# Fitting a minibinder to an AsnC-type protein

A methionine on one of the target's helices sits in the middle of this site, with more helical surface on one side and a strand running into a loop on the other. The target is an HTH AsnC-type domain-containing protein from Pseudomonadota, and the binder is an 84-residue helical minibinder.

Target sequence: MKEITLDRTDYKIIQALELDGRMSNTQLAQTINLSQSQCLRRLRQLEEMDIISGYRAQVNYQKLGYSVMAWTLVTVSKDVPNARDNVMYFLQQQSAAINVHGVTGDVDLMVEICTEDMTQFTNLVVKQLYAHADVVSTKSYIRLDTAKQYGSPLDSM

Starting binder: MEEEFREFFEEMESGEVERPLTEEEVQEVLKLLTRLSRVALKEGSVEMARYVAEYALMVMERGGDVPADIEKLEKFAEKMEALQ

Computed backbone of the complex, before any changes:
């Protein structure tokens, strides 16, 4: 993998967009003191390098009626070939599974789940996920509150 | 409202399971717990949310083998919703 070296201006672009992802190229260029053409070129380079990997709205799903936010830890069978990949694929097809990660330790997957109600949550976790042939066990944690979300390690710069 | 949630759930959890709930009754319990979870969310109370979530997780683990009284749950949900 080629080593990536970013300068101070590149970090300013990133930080500005972390604060306001709807910023126009004109506003961004003014904020960081570049010409529009220089700013656009740097932005396109950051996007091509996948340093800026995308843009999306931050949605408050609770205000849309998604009252259940949870994490489910999943242990998969060691006796079934490709069990982990099979369960990951299953979870990728579930819109309620909003983040799916493989993890180290005594479980195999960590899944962030967002559903409208406890019935949908229970159906996904018990009737579909736990019932999956390649799943050995699940353990769930329902989110009670949030102290911080969408922090950035760049805020210390 | 936090004390009422604590007292209600502690009393219900201390009850005996005379017979398992049917699948339909489990679904009704889950619907009532969702209503109470929404009350807790609107109040912004971690403790209220904890009592509801822990009971819901018990239902997920045990199915109908929980000490649930659906009429009491419905009356409690109605009472708490009216107080908001």
């Amino acid at each position: 993998m080629k080593e990536i070296t970013l300068d101070r201006t590149d970090y300013k672009i990133i930080q500005a967009l972390e604060l306001d992802g709807r910023m126009s190229n004109t506003q961004l260029a003014q904020t960081i003191n570049l010409s529009q053409s220089q700013c656009l070129r740097r932005l396109r380079q950051l996007e091509e390098m996948d340093i800026i990997s995308g843009y999306r709205a931050q949605v408050n799903y609770q205000k849309l009626g998604y009252s259940v936010m949870a994490w489910t830890l999943v242990t998969v069978s060691k006796d079934v070939p490709n069990a982990r990949d099979n369960v990951m694929y299953f979870l990728q097809q579930q819109s309620a599974a909003i983040n799916v990660h493989g993890v180290t330790g005594d479980v195999d997957l960590m899944v962030e789940i967002c559903t409208e109600d406890m019935t949908q949550f229970t159906n996904l976790v018990v009737k579909q996920l736990y019932a999956h042939a390649d799943v050995v066990s699940t353990k769930s944690y329902i989110r009670l509150d949030t102290a911080k979300q969408y922090g950035s390690p760049l805020d210390s710069m | 409202m936090e004390e009422e949630f604590r007292e209600f759930f502690e009393e219900m959890e201390s009850g005996e399971v005379e017979r398992p709930l049917t699948e339909e009754e489990v679904q009704e319990v889950l619907k009532l717990l969702t209503r109470l979870s929404r009350v807790a969310l609107k109040e912004g109370s971690v403790e209220m949310a904890r009592y509801v979530a822990e009971y819901a997780l018990m239902v997920m683990e045990r199915g109908g083998d929980v000490p649930a009284d659906i009429e009491k749950l419905e009356k409690f949900a109605e009472k708490m919703e009216a107080l908001q």

Every structure and binding outcome here comes from computation, not experiment.

That methionine is target M118, which the binder meets with L30, T34 and A56. Binder helix 2 also reaches target Q62 and E116, while helix 3 lies along target S140, I142 and L144. Each trial edits the parent sequence, meaning the best binder so far.

## Trial 1: L30S+A53V+L57Y

L30S+A53V+L57Y makes the binder's predicted binding far worse. In the parent, L30 rests against target M118 and T122, A53 against I142, and L57 against S140 and I142. The variant has no reliable pose. Shrinking one hydrophobic contact while enlarging others may spoil the fit.

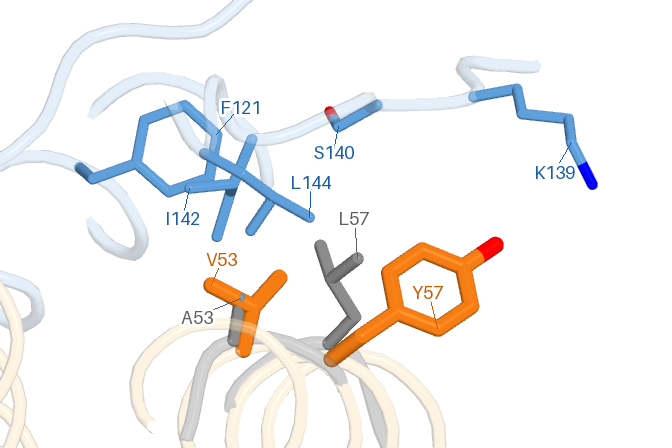
L57Y and A53V laid onto the parent's pose near target S140 and I142, with old side chains gray, new ones orange and target residues blue. Here and below, any dashes link polar atoms that lie close in one sampled model; the description keeps to bonds found in a majority of the models.

## Trial 2: S37I+R50H+L57W

Against the parent sequence, S37I+R50H+L57W sharply lowers predicted affinity. Binder S37 originally grazes target S67 and M118, and R50 lies against L144. No dependable pose emerges. Tryptophan may be too bulky for L57's place on the target strand, though any of these edits could be responsible.

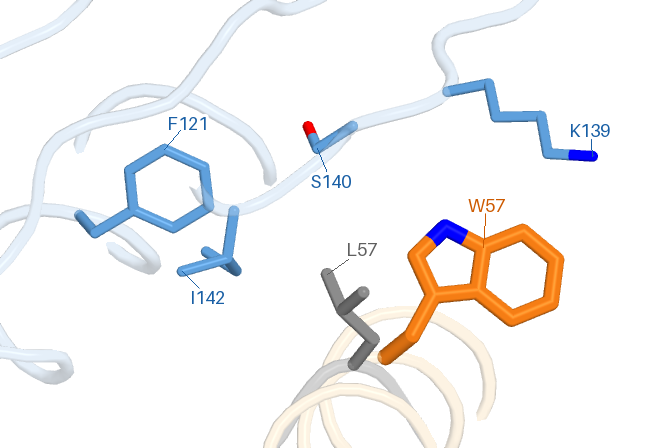
L57W with target F121, K139, S140 and I142.

## Trial 3: L30I+R38Y+A56I

L30I+R38Y+A56I strongly disfavors binding in the model. The edits replace the arginine that hydrogen-bonds to the target E116 backbone and put beta-branched side chains on either side of target M118. Crowding is plausible, but the pose is too uncertain to tell.

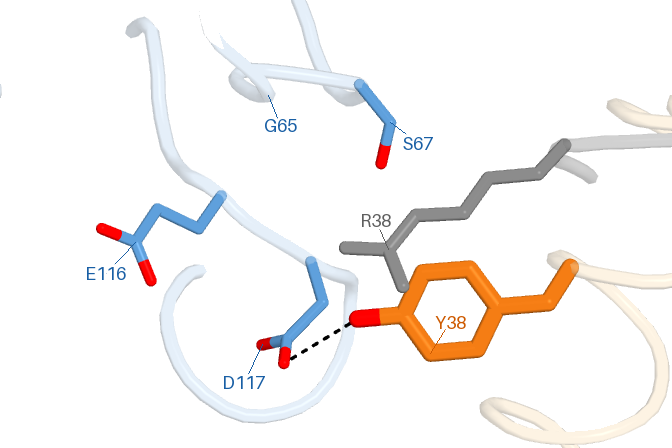
R38Y with target G65, S67, E116 and D117.

## Trial 4: Q27E+A49K

When introduced into this binder, Q27E+A49K improves predicted binding. A49 only brushes target L144, whereas K49 is long enough to lie against it and hydrogen-bond to the R143 backbone. Binder position 27 stays peripheral, grazing target T119 and no longer K127. The lysine is the likelier contributor, although it is not tested alone. Both edits enter the parent sequence.

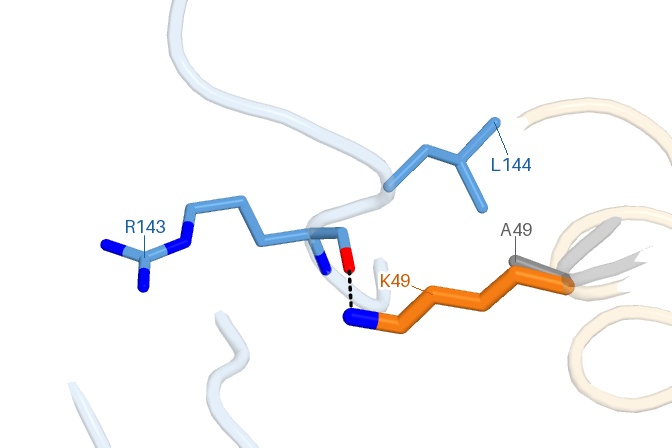
A49K with target R143 and L144.

## Trial 5: S37Y+A68V+E74K

S37Y+A68V+E74K is predicted to make the binder bind far better. Where serine hardly reaches target M118, Y37 packs against both M118 and S67 and hydrogen-bonds to the R143 backbone. Tyrosine suits such a gap, offering a broad ring with a polar tip.

Binder R38 also gains a hydrogen bond to target S67, and K49 shifts its backbone bond from R143 to L144. Binder positions 68 and 74 make no lasting target contact, so Y37 probably drives the gain, though indirect effects remain possible. All three edits are carried forward.

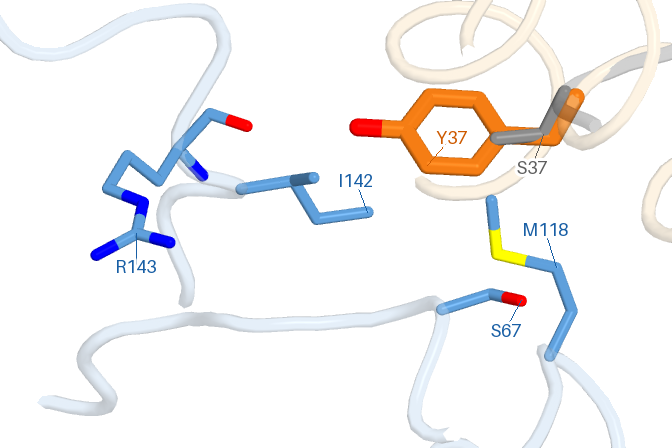
S37Y with target S67, M118, I142 and R143.

## Trial 6: A53L+A56Q

With the updated parent as the baseline, A53L+A56Q greatly lowers expected affinity, and the model cannot settle on a pose. These binder alanines touch target I142 and M118, respectively. Helix 3 probably sits too close here to accommodate larger side chains. The parent is unchanged.

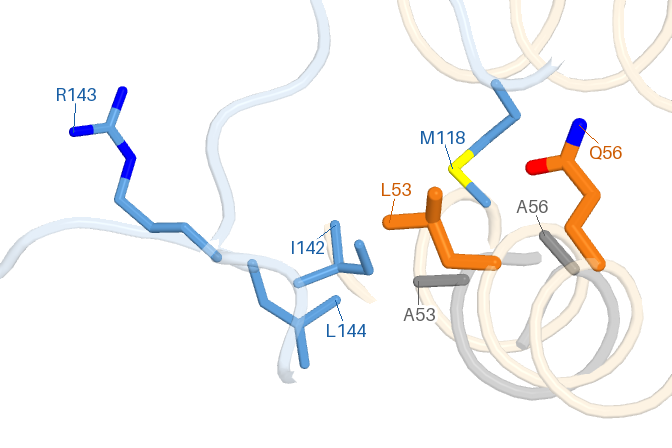
A53L and A56Q with target M118, I142, R143 and L144.

## Trial 7: K31Y+L41V+R50P

K31Y+L41V+R50P heavily disfavors predicted binding. Binder position 31 merely skims target T119 either way. The shorter V41 keeps target Q62 but loses S67, and binder R38 loses its S67 bond. P50 still touches target L144, but binder V46 no longer does, perhaps because proline distorts helix 3.

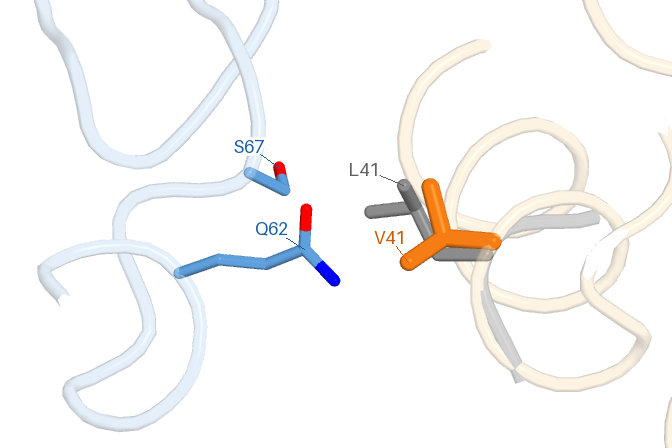
L41V with target Q62 and S67.

## Trial 8: R38M+A53T

Introducing R38M+A53T impairs modelled binding. Methionine cannot reproduce arginine's hydrogen bonds to target S67 and the E116 backbone, and only grazes S67. T53 still meets target I142, but binder Y37 loses its R143 backbone bond and L41 loses S67. Either edit could have unsettled these neighbors.

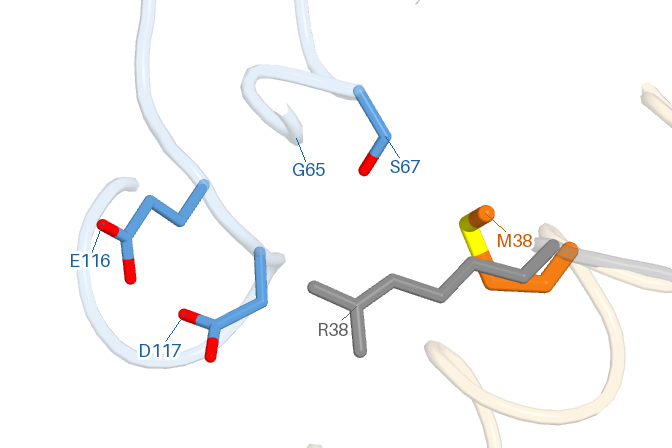
R38M with target G65, S67, E116 and D117.

## Trial 9: R38F+L57N

R38F+L57N leaves the binder with far worse predicted binding. F38 leans on target S67 without arginine's hydrogen bonds, N57 scarcely reaches target S140 and I142, and binder L30 loses M118. The swap looks chemically backwards, with a nonpolar ring at the polar loop and an amide facing isoleucine.

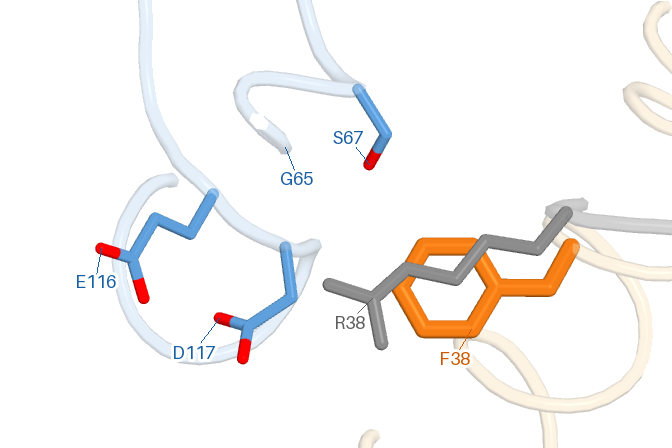
R38F with target G65, S67, E116 and D117.

## Trial 10: L30M+L41F

Relative to the parent sequence, L30M+L41F lowers computed affinity by a wide margin. M30 retains target M118 and T122 but gives up T119. F41 retains target Q62 but loses S67, as does binder R38's hydrogen bond. Both replacements are hydrophobic, which suggests that shape matters too.

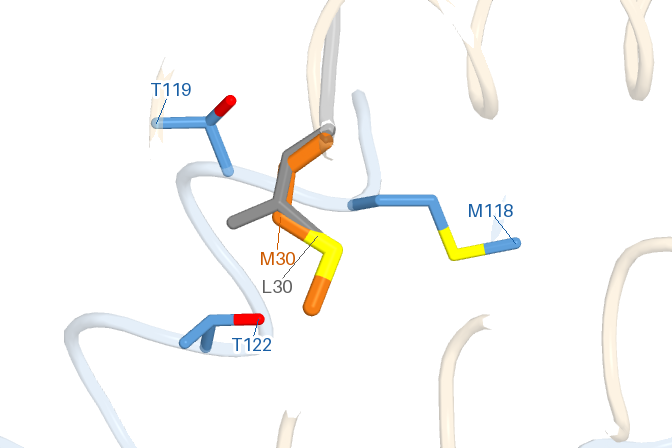
L30M with target M118, T119 and T122.

## Trial 11: L30S+L41F+M60T

L30S+L41F+M60T is predicted to strongly disfavor binding. Binder M60 spans target F121, T122, V125 and V126. Threonine keeps the valines and hydrogen-bonds to T122 but falls short of F121, which binder L57 now touches. S30 loses target T122, F41 loses S67, and binder R38 loses its bonds to S67 and E116. The new contacts apparently cannot offset these losses.

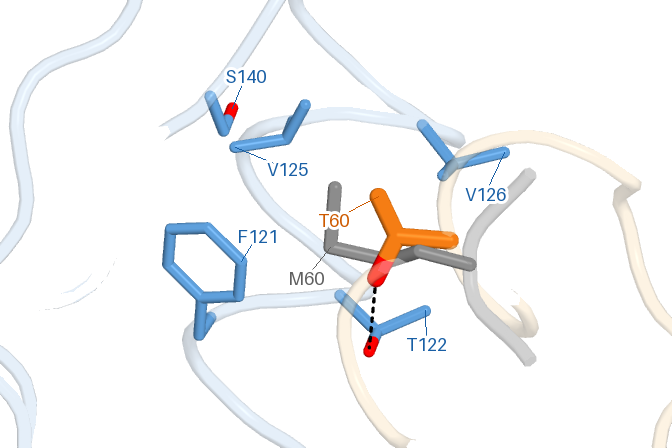
M60T with target F121, T122, V125, V126 and S140.

## Trial 12: L41H+A53R

In this binder, L41H+A53R severely impairs predicted binding, leaving no trustworthy pose. Histidine replaces the leucine against target Q62 and S67, while arginine puts bulk and charge where a methyl group meets target I142. The latter looks especially awkward, but the edits cannot be separated.

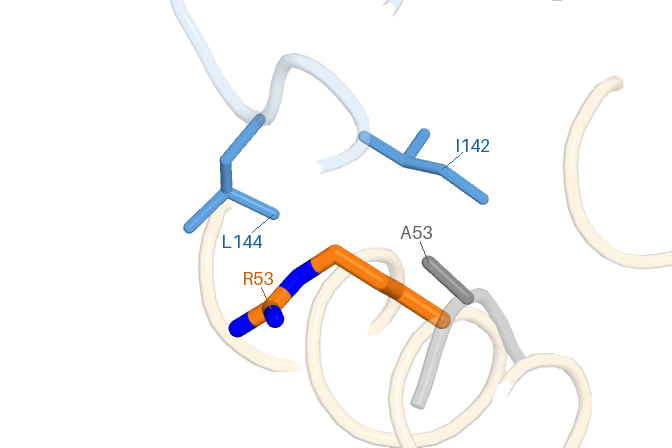
A53R with target I142 and L144.

## Trial 13: V26I+R38K

V26I+R38K makes the binder bind about the same in the prediction. Neither residue at binder position 26 holds a target contact. K38 only grazes target S67 and E116, while binder E23 gains a salt bridge to target K127. Arginine's hydrogen bonds therefore seem dispensable here, perhaps because lysine preserves the charge near target E116 and D117, or because the salt bridge compensates. Neither edit is kept.

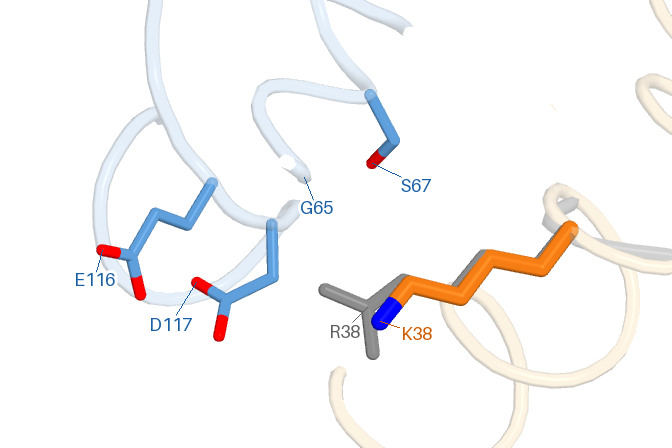
R38K with target G65, S67, E116 and D117.

## Trial 14: Y37F+R38Q

Compared with the parent sequence, Y37F+R38Q lowers predicted affinity. F37 touches target M118 and I142, but loses S67 and, lacking a hydroxyl, the R143 backbone bond. Q38 still hydrogen-bonds to target S67 but loses E116. The missing hydroxyl, the missing charge or both could account for the drop.

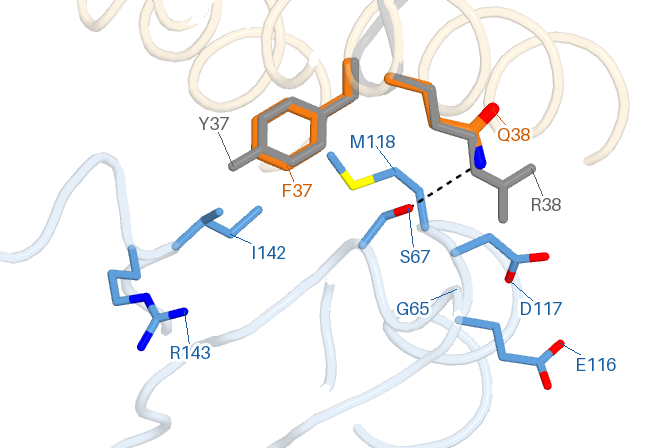
Y37F and R38Q with target S67, E116, M118, I142 and R143.

## Trial 15: Y37H+L41Y

Y37H+L41Y within the binding region strongly disfavors modelled binding. H37 stays against target S67 and M118 but bonds to the backbone of S67 instead of R143. Y41 takes over the R143 bond and keeps target Q62, yet loses S67, and binder R38's bond to S67 disappears. Supplying the R143 bond from another position seems insufficient.

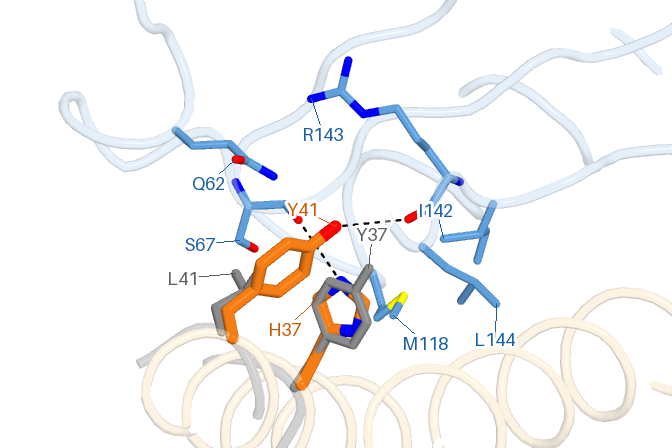
Y37H and L41Y with target Q62, S67, M118 and R143.

## Trial 16: L30T+L57E+E61K

When introduced together, L30T+L57E+E61K greatly impairs expected binding. T30 adds a hydrogen bond to target T119 but loses T122. E57 trades leucine's packing for a bond to the target I142 backbone. K61 breaks the parent's salt bridge with target K139, and binder R38 loses its S67 bond. Again, new polar contacts appear to be poor compensation.

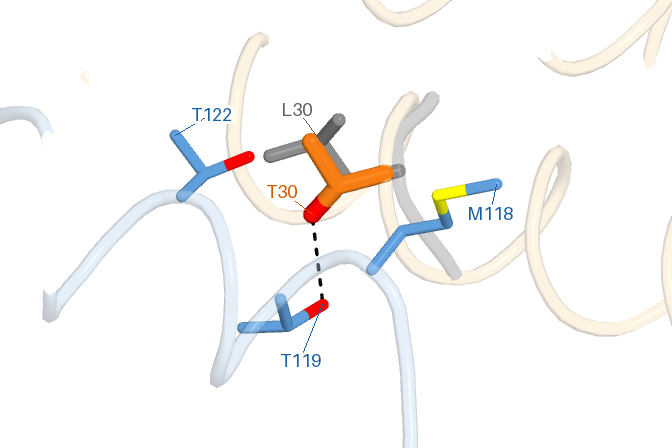
L30T with target M118, T119 and T122.

## Trial 17: R50P+E61L

R50P+E61L makes the binder's computed binding far worse. P50 still lies against target L144, while L61 forfeits the salt bridge to target K139. That lost charge pair may matter, as may strain from a helical proline, which these contacts would not reveal.

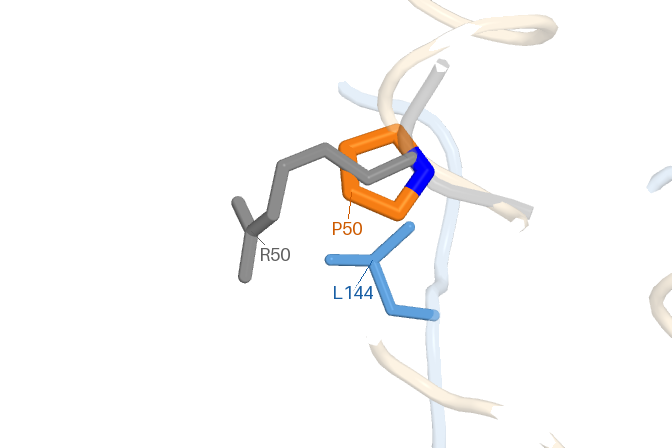
R50P with target L144.

## Trial 18: R50K+L57P

With the parent sequence as the baseline, R50K+L57P steeply lowers predicted affinity. K50 preserves the contact with target L144. P57 loses target S140 and I142, and binder L30 loses M118. Proline is the likelier cause, since it removes leucine's packing and a backbone donor from helix 3.

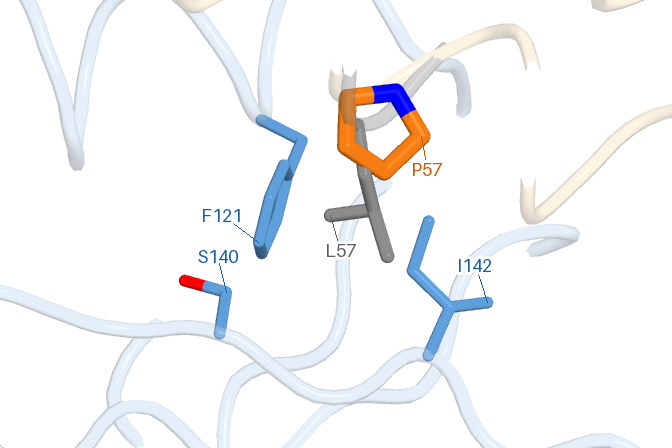
L57P with target F121, S140 and I142.

## What this target wants

The best design comes from trial 5 and carries Q27E+S37Y+A49K+A68V+E74K. It has a confidently modelled interface and is predicted to bind far better than the start.

Final binder: MEEEFREFFEEMESGEVERPLTEEEVEEVLKLLTRLYRVALKEGSVEMKRYVAEYALMVMERGGDVPVDIEKLKKFAEKMEALQ

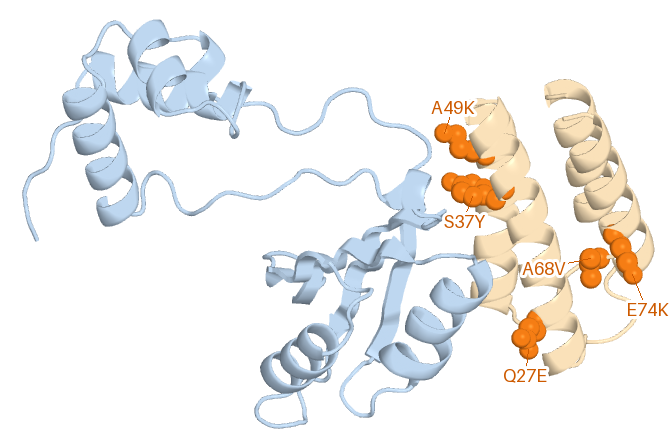
The final complex, with the target pale blue, the binder pale orange and side chains that differ from the start as orange spheres.

The predictions favor close packing around target M118 and I142. On the binder, that means leucines at 30 and 57, small alanines at 53 and 56, and a long hydrophobic M60 reaching target F121, V125 and V126. Binder T34 and Y37 combine packing with hydrogen bonds to the target backbone, with tyrosine linking the S67, M118 and R143 regions.

Around that core, the predictions favor binder L41 against target Q62 and S67, arginine or perhaps lysine at 38 near target E116, and an acidic E61 facing target K139. Binder V46, K49 and R50 cover target L144.

They argue against enlarging the two alanines, putting proline in helix 3, swapping the interface leucines for polar or differently shaped residues, and removing the charge at 38 or 61. Since every trial combines edits, each single-position preference remains an inference.